# Designing a minibinder for a DUF6917 domain-containing protein

The target is a DUF6917 domain-containing protein from Clostridia.

Target sequence: MFKENPYALKKEINGRLVVVLRGKLEKRGLELISSISRVVKQGEIHELIVTTQEASPGGTVERVAYIGFVEIYQGGVIVVGDGVYCGEQYLGQIVGFEETHMPNHLNLVIRSDDFSSGLERGLELDMKVIFKQRK

Starting binder: DEEEIAAILRRDHPPLQWMRNVRVLSAERRPDGRAVLTIRFEDPDGVEMEARVEIPADEEELRRFLEQ

Co-folded model of the target and the binder:
């Protein structure tokens, strides 16, 4: 009797921080799309934004702090609820996606208890960004 | 030259092509030899932002520009 392949691991979705931002806005008006997932591919560069608001797909986010831009190294499907790490910091969980700047880039919106932008958090260029799916 | 640097940033960081009114606040060489810029700019809605960004993977090309 063959066991399941122990190497059928979920691929980590990751990239590196290629821009670190300082900026905050109380009334941004981000309209999160209704989709609970988005595909990201190697080489794409997308924006990371945190909010302290409770939010969900289809909702609007007003209070934001800008983290930076991630260049995707290993792609996959990012899903609402995925945890986001940068360096050793846990940034929060994905709450939705926002398409104002498409096709240029996607806004990846993260719920965080910390209303600090990327530079205020001490984040640095080339830090590894990891998206961890929950099981 | 800020105009030249801004053009290189937009070429090598396509998501930042929406930046307006880019101004270079500083440029630093890190101990590992890479160059890092601190810039100020505005998004399309006029929100002023600050960014740290490295000169991109084509640093060799940029270095050749600076050496000419």
């Amino acid at each position: 009797m063959f066991k399941e392949n122990p190497y059928a691991l979920k691929k980590e979705i990751n990239g590196r921080l290629v821009v670190v931002l300082r900026g905050k806005l109380e009334k941004r008006g981000l309209e999160l799309i209704s989709s609970i997932s988005r595909v990201v591919k190697q080489g794409e560069i997308h924006e990371l934004i945190v909010t302290t608001q409770e939010a969900s797909p289809g909702g609007t986010v007003e209070r934001v702090a800008y983290i930076g831009f991630v260049e995707i190294y290993q792609g996959g499907v990012i899903v609402v609820g995925d945890g986001v790490y940068c360096g050793e910091q846990y940034l929060g969980q994905i709450v939705g996606f926002e398409e104002t700047h498409m096709p240029n880039h996607l806004n990846l919106v993260i719920r965080s208890d910390d209303f600090s932008s990327g530079l205020e958090r001490g984040l640095e260029l080339d830090m590894k960004v990891i998206f961890k799916q929950r099981k | 030259d800020e105009e030249e640097i801004a053009a290189i940033l937009r070429r090598d960081h396509p998501p930042l092509q929406w930046m307006r009114n880019v101004r270079v606040l500083s440029a630093e060489r890190r101990p590992d030899g890479r160059a890092v810029l601190t810039i100020r700019f505005e998004d399309p809605d006029g929100v002023e932002m600050e960014a740290r960004v490295e000169i991109p993977a084509d640093e060799e090309e940029l270095r050749r520009f600076l050496e000419q």

All structures and binding effects here come from computation rather than measurement.

## H13V

Problem: Suppose someone swaps in H13V. Is that an upgrade for binding?

Solution: Yes, a predicted upgrade, and it becomes the working design. The binder's loop histidine grazes target Val18 and Val19; valine grazes only Val19, and binder Phe41 loosens from target Leu21. A nonpolar residue may suit this greasy neighborhood, but the contacts don't explain the gain.

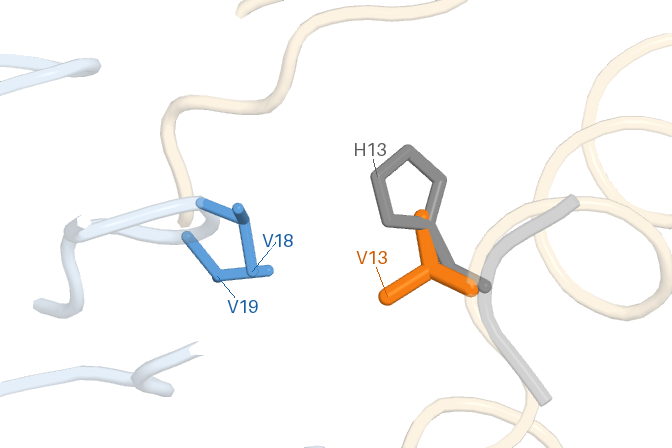
H13V near target Val18 and Val19, with the old side chain gray, the new one orange and target residues blue. Dashes in these pictures mark polar contacts in a single prediction; only those that persist from model to model count as bonds in the text.

## L16A

Problem: I need a binder at least as good as the working design. Does L16A clear that bar?

Solution: Yes, it is predicted to match it, though it is not adopted. Shortening this loop leucine removes contact with target Val19 and Phe69. Binder Pro15 also leaves target His105, while binder Phe41 regains Leu21, perhaps compensating.

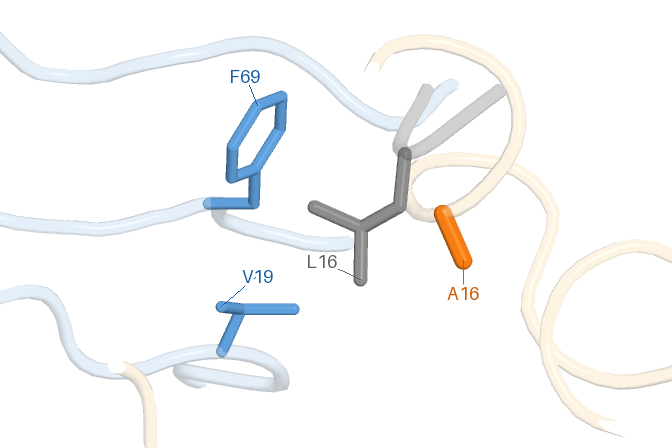
L16A beside target Val19 and Phe69.

## P15Y, M49V and A51R

Problem: What is the verdict on these edits: tighter, looser or the same binding?

Solution: Far looser, by prediction, with no reliable bound arrangement. Loop Pro15 originally rests on target Ile45, Phe69 and His105. In the binder's third strand, Met49 covers target Leu21 and Tyr66, and Ala51 skims Val19 through Leu21. Crowding by tyrosine or arginine is plausible, as is valine's shorter reach.

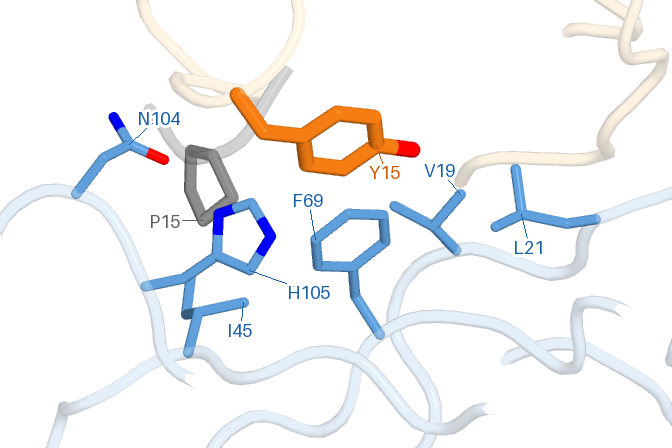
P15Y laid onto the earlier design's pose, with target Ile45, Phe69 and His105.

## P15N, R29Q and L62A

Problem: What do these edits mean for target engagement?

Solution: Much weaker engagement is expected. Asn15 retains only Phe69 of proline's three target partners. Binder positions 29, in the first strand, and 62, in the second helix, make no lasting target contact, though trimming Leu62 could weaken the fold.

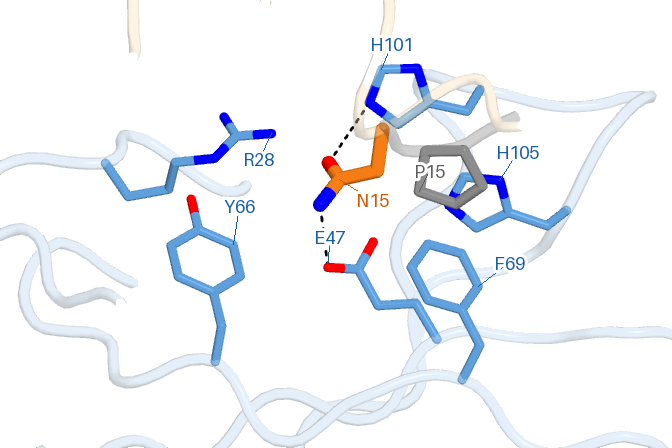
P15N, with the old binder laid onto the new pose, near target Phe69 and His105.

## P15E, V53I and F65L

Problem: Is binding diminished in this variant?

Solution: Yes, predicted binding is diminished. Glu15 keeps target Ile45 and His105 but loses Phe69. Third-strand Ile53 meets target Val19 just as valine does, and helical position 65 stays off the target. No edit can be blamed individually.

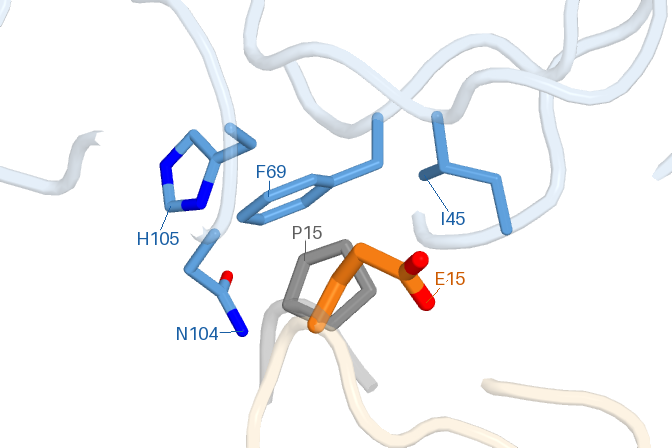
P15E among target Ile45, Phe69 and His105.

## P14Q, R52F and E54V

Problem: Do these edits render the binder less effective?

Solution: Yes, far less effective in the model, which finds no convincing complex. Before editing, loop Pro14 makes a backbone hydrogen bond to target Asn104. Third-strand Arg52 pairs its backbone with target Val20 and leans on Leu119, while Glu54 forms a salt bridge with target Arg16. Valine cannot make that bridge, but any of the edits could contribute.

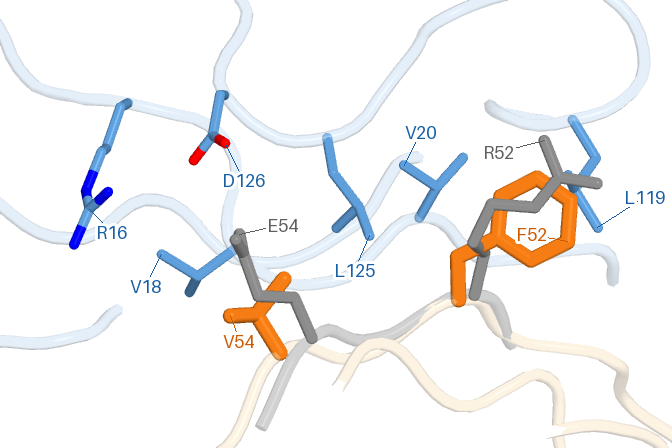
R52F and E54V near target Arg16, Val20 and Leu119.

## V53M

Problem: Would swapping in V53M be an upgrade?

Solution: No, the prediction is more of a wash, so Val53 stays. Both hydrophobic side chains reach target Val19, and the extra length brings no new partner. Binder Val36 slips off target Leu125.

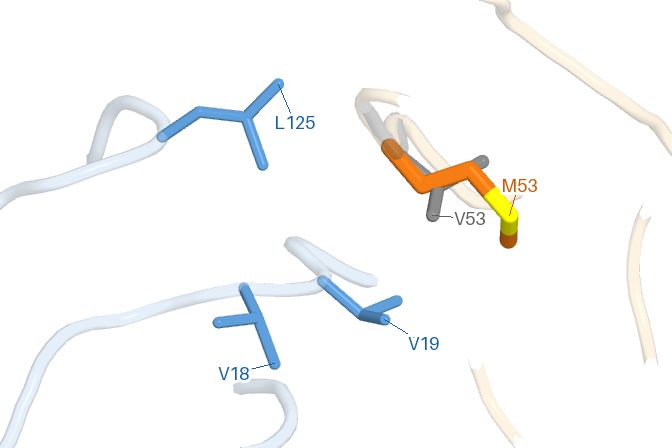
V53M beside target Val18, Val19 and Leu125.

## L16W, D45Q and E54D

Problem: Is this variant at least as good as the working design?

Solution: No, it is predicted to fall short. Loop Gln45 gains a hydrogen bond to target Arg28, and Asp54 preserves the Arg16 bridge. Trp16, however, loses target Val19 and Phe69. Binder Pro14 and Pro15 pick up other contacts but give up the Asn104 hydrogen bond and His105, suggesting that the bulky ring disturbs the loop.

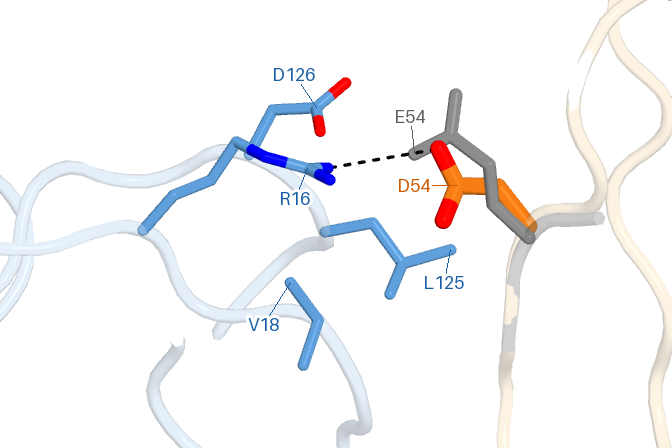
E54D near target Arg16 and Asp126.

## P14N, D45Y and V53M

Problem: Tighter, looser or the same with these edits?

Solution: Looser, as modelled. Asn14 retains the backbone bond to target Asn104, Tyr45 reaches Leu25 and hydrogen-bonds to Arg28, and Met53 keeps Val19. Binder Met49 gains target Gly23 while Pro15 loses His105. Since V53M alone is neutral, suspicion falls on the other edits; perhaps the loop misses Pro14's rigidity.

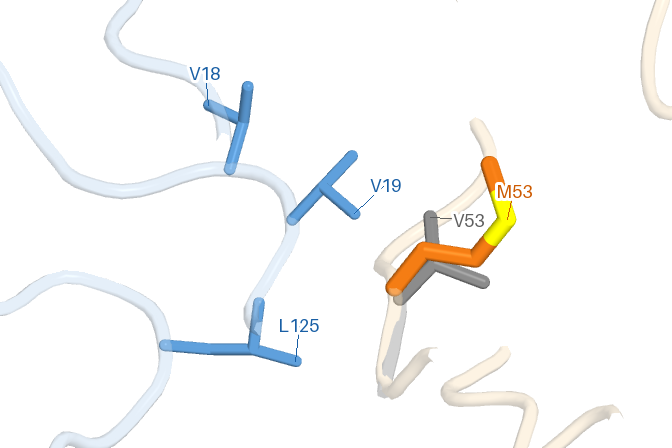
V53M with target Val18, Val19 and Leu125.

## V13Q, D45A and A51S

Problem: How does target engagement respond to these edits?

Solution: It is predicted to be much weaker, with no dependable placement. All three original residues touch the target only lightly: Val13 at Val19, Asp45 at Arg28, and Ala51 along Val19 through Leu21. Polar replacements at 13 and 51 may suit that hydrophobic stretch poorly.

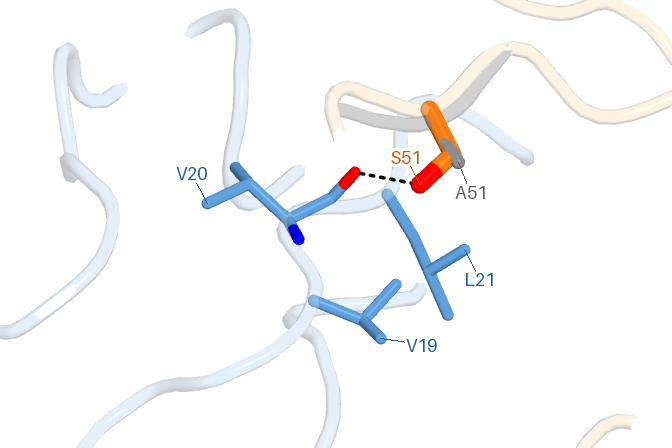
A51S facing target Val19, Val20 and Leu21.

## F41V, E50I and E54D

Problem: Do these edits diminish binding?

Solution: No, computed binding is undiminished, and the working design stands. Third-strand Ile50 loses glutamate's salt bridge to target Arg22 but keeps their backbone pairing and its contacts with Arg22 and Leu119. Asp54 trades target Arg16 for Leu125, second-strand Val41 loses a faint Leu21 contact, and binder Pro15 leaves His105. Both bridges appear dispensable here.

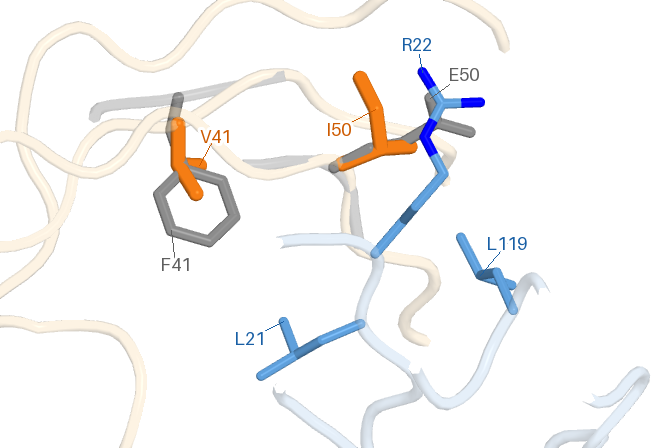
E50I and F41V near target Leu21, Arg22 and Leu119.

## P15E, G33D and E67Q

Problem: Does this combination make the binder less effective?

Solution: No, it is predicted to be more effective and becomes the working design. Glu15 keeps target Ile45 and Phe69 and exchanges His105 for Val19, presumably using the nonpolar stem of its side chain. Loop position 33 and helical position 67 stay off the target. The earlier Glu15 variant misses Phe69, so the accompanying edits seem to matter.

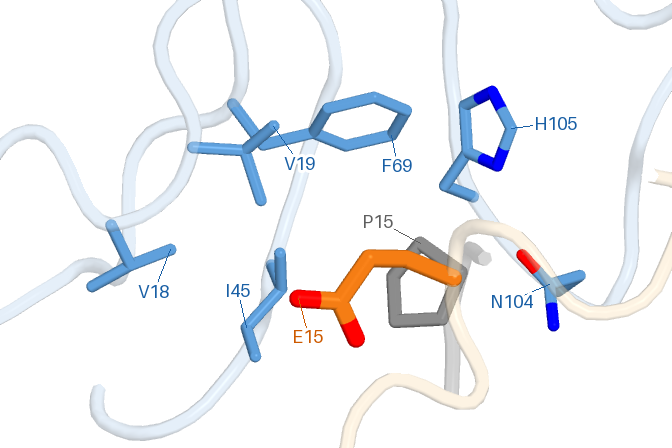
P15E among target Val19, Ile45, Phe69 and His105.

## E50D, R52E and E54P

Problem: Suppose these edits go into the third strand. Is that an upgrade?

Solution: No, a large predicted downgrade. Backbone pairing with target Val20 and Arg22 survives, as does position 50's salt bridge, but Asp50 loses its snug fit against Arg22 and Leu119. Glu52 loses target Leu125, which Pro54 now touches, and binder Arg34 bridges to target Asp126. Shorter side chains and a strand-distorting proline may outweigh those gains.

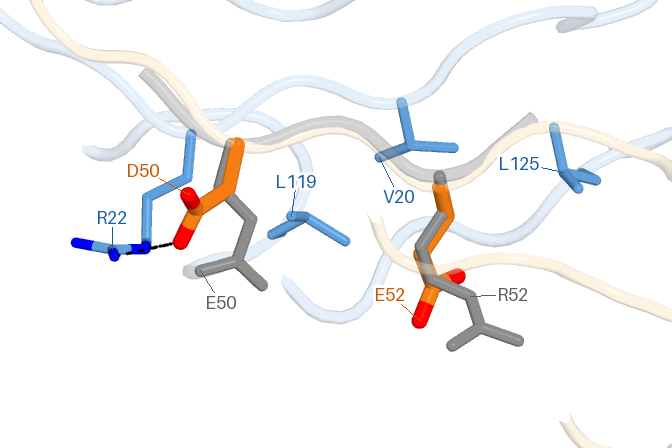
E50D and R52E near target Val20, Arg22, Leu119 and Leu125.

## E15P, Q17R and L37V

Problem: Does this variant hold its own against the working design?

Solution: No, it falls short in the prediction. Pro15 trades target Val19 for His105 and takes over Pro14's backbone bond to Asn104. Loop Arg17 also hydrogen-bonds to Asn104, while second-strand position 37 stays off the target. Binder Val13 and Phe41 gain hydrophobic contacts, so the contacts offer no clear cause.

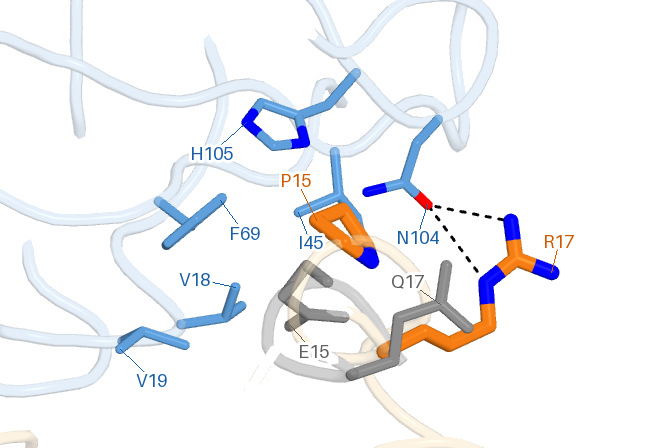
E15P and Q17R near target Val19, Phe69, Asn104 and His105.

## Q17A

Problem: What is the verdict on Q17A?

Solution: About the same predicted binding, and Gln17 is retained. Alanine gives up a glancing contact with target Asn104, and binder Pro14 loses its hydrogen bond there. Neither seems essential.

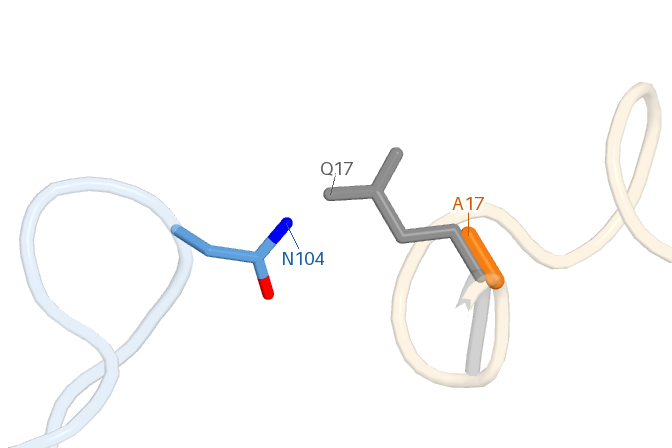
Q17A beside target Asn104.

## W18H, V36L and M49N

Problem: What consequence do these edits have for engagement?

Solution: Probably weaker engagement, the model says. Asn49 exchanges methionine's hydrophobic cover of target Leu21 and Tyr66 for a hydrogen bond to the Gly23 backbone, plausibly a poor trade. Second-strand Leu36 only brushes target Leu125, and loop His18 loses tryptophan's light contacts with His101 and His105. Binder Glu50 also leaves Leu119, though Phe41 gains Leu21 and Asp45 bridges to Arg28.

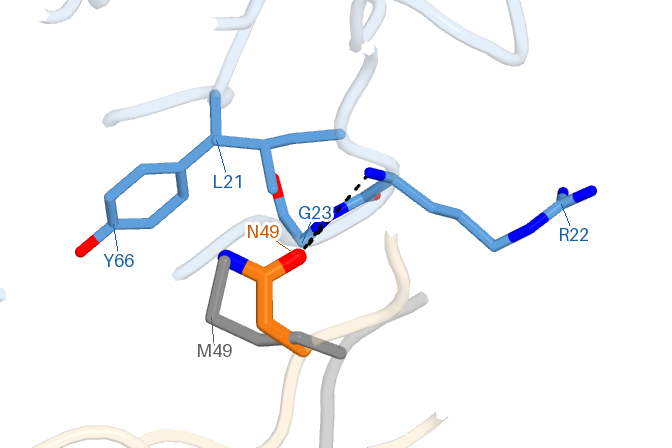
M49N with target Leu21, Gly23 and Tyr66.

## E15P

Problem: Is binding diminished by E15P alone?

Solution: Yes, it is expected to diminish. Proline keeps target Ile45 and Phe69 but touches His105 instead of Val19. This isolates position 15: in the working design, glutamate is favored, perhaps because it reaches all three hydrophobic residues.

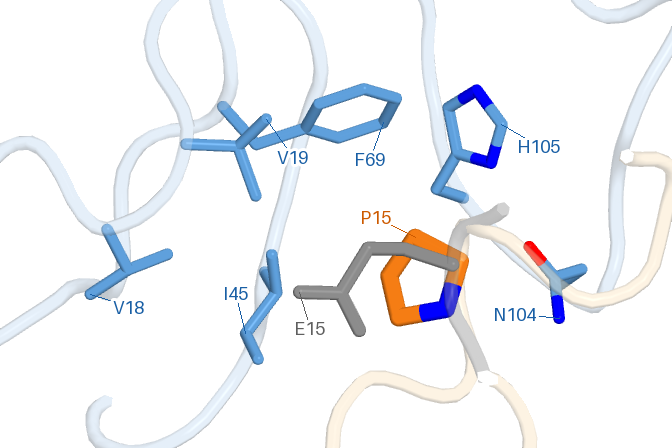
E15P among target Val19, Ile45, Phe69 and His105.

## W18G, E42I and D45E

Problem: Do these edits leave the binder less effective?

Solution: No, the modelled binder is more effective and becomes the working design. Where Asp45 has no lasting contact, the longer Glu45 lies along target Arg28, forms a salt bridge with it and hydrogen-bonds to His101. Gly18 and second-strand Ile42 stay off the target, but binder Leu16, Gln17 and Pro44 settle against Val19, Asn104 and His101, respectively. Glutamate's reach and a freer loop may both help.

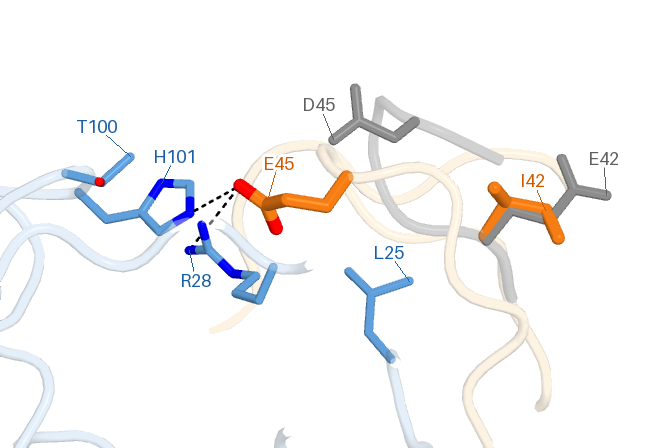
D45E and E42I near target Leu25, Arg28 and His101.

## V24A, D43N and V53I

Problem: Would swapping in these edits be an upgrade?

Solution: No, a predicted downgrade. First-strand position 24 stays off the target, second-strand position 43 still grazes target Tyr66, and Ile53 still meets Val19. These contacts leave the loss unexplained. Both Ile53 variants fare worse, but neither isolates it.

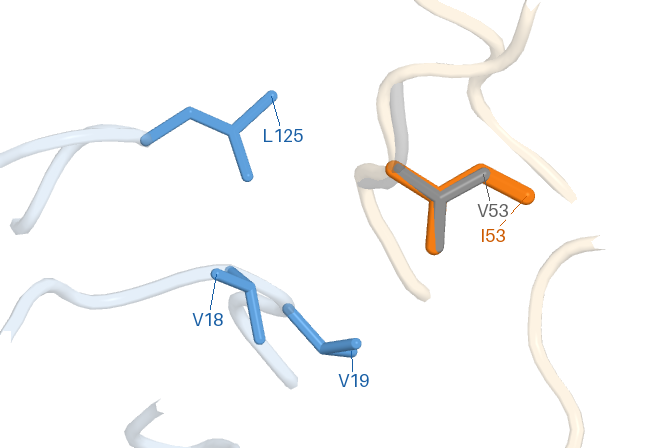
V53I beside target Val18, Val19 and Leu125.

## What this target wants

The best design carries H13V, P15E, W18G, G33D, E42I, D45E and E67Q. It is predicted to bind far better than the starting binder, with a confidently modelled interface.

Final binder: DEEEIAAILRRDVPELQGMRNVRVLSAERRPDDRAVLTIRFIDPEGVEMEARVEIPADEEELRRFLQQ

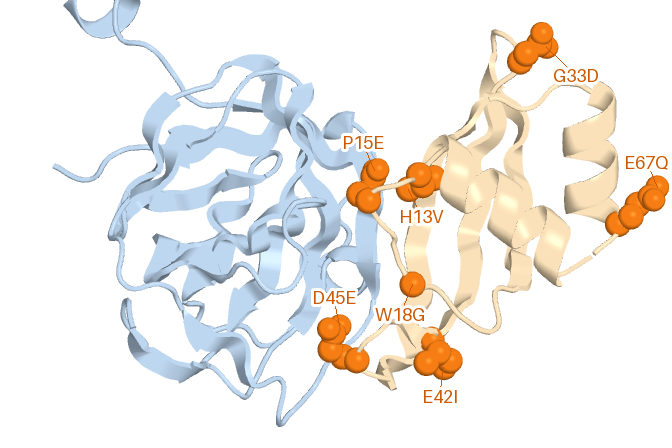
The whole final complex, with the target pale blue, the binder pale orange and side chains that differ from the start as orange spheres.

The predictions favor a binder strand whose positions 50 and 52 pair their backbones with target Arg22 and Val20, with side chains able to cover Leu119. Position 50 need not be charged. Hydrophobic residues flank this pairing: Val47 and Met49 over target Leu25, Leu21 and Tyr66, and valine or methionine at 53 against Val19.

In the binder's loops, the predictions favor valine at 13, glutamate at 15 spanning target Val19, Ile45 and Phe69, and, as part of a combination, glutamate at 45 reaching Arg28 and His101. Positions 16 and 17 each tolerate alanine.

They disfavor restoring Pro15. On the weaker evidence of combined edits, they also disfavor replacing Pro14 or Met49, placing tryptophan at 16, putting polar or bulky residues at 51, and adding proline at 54.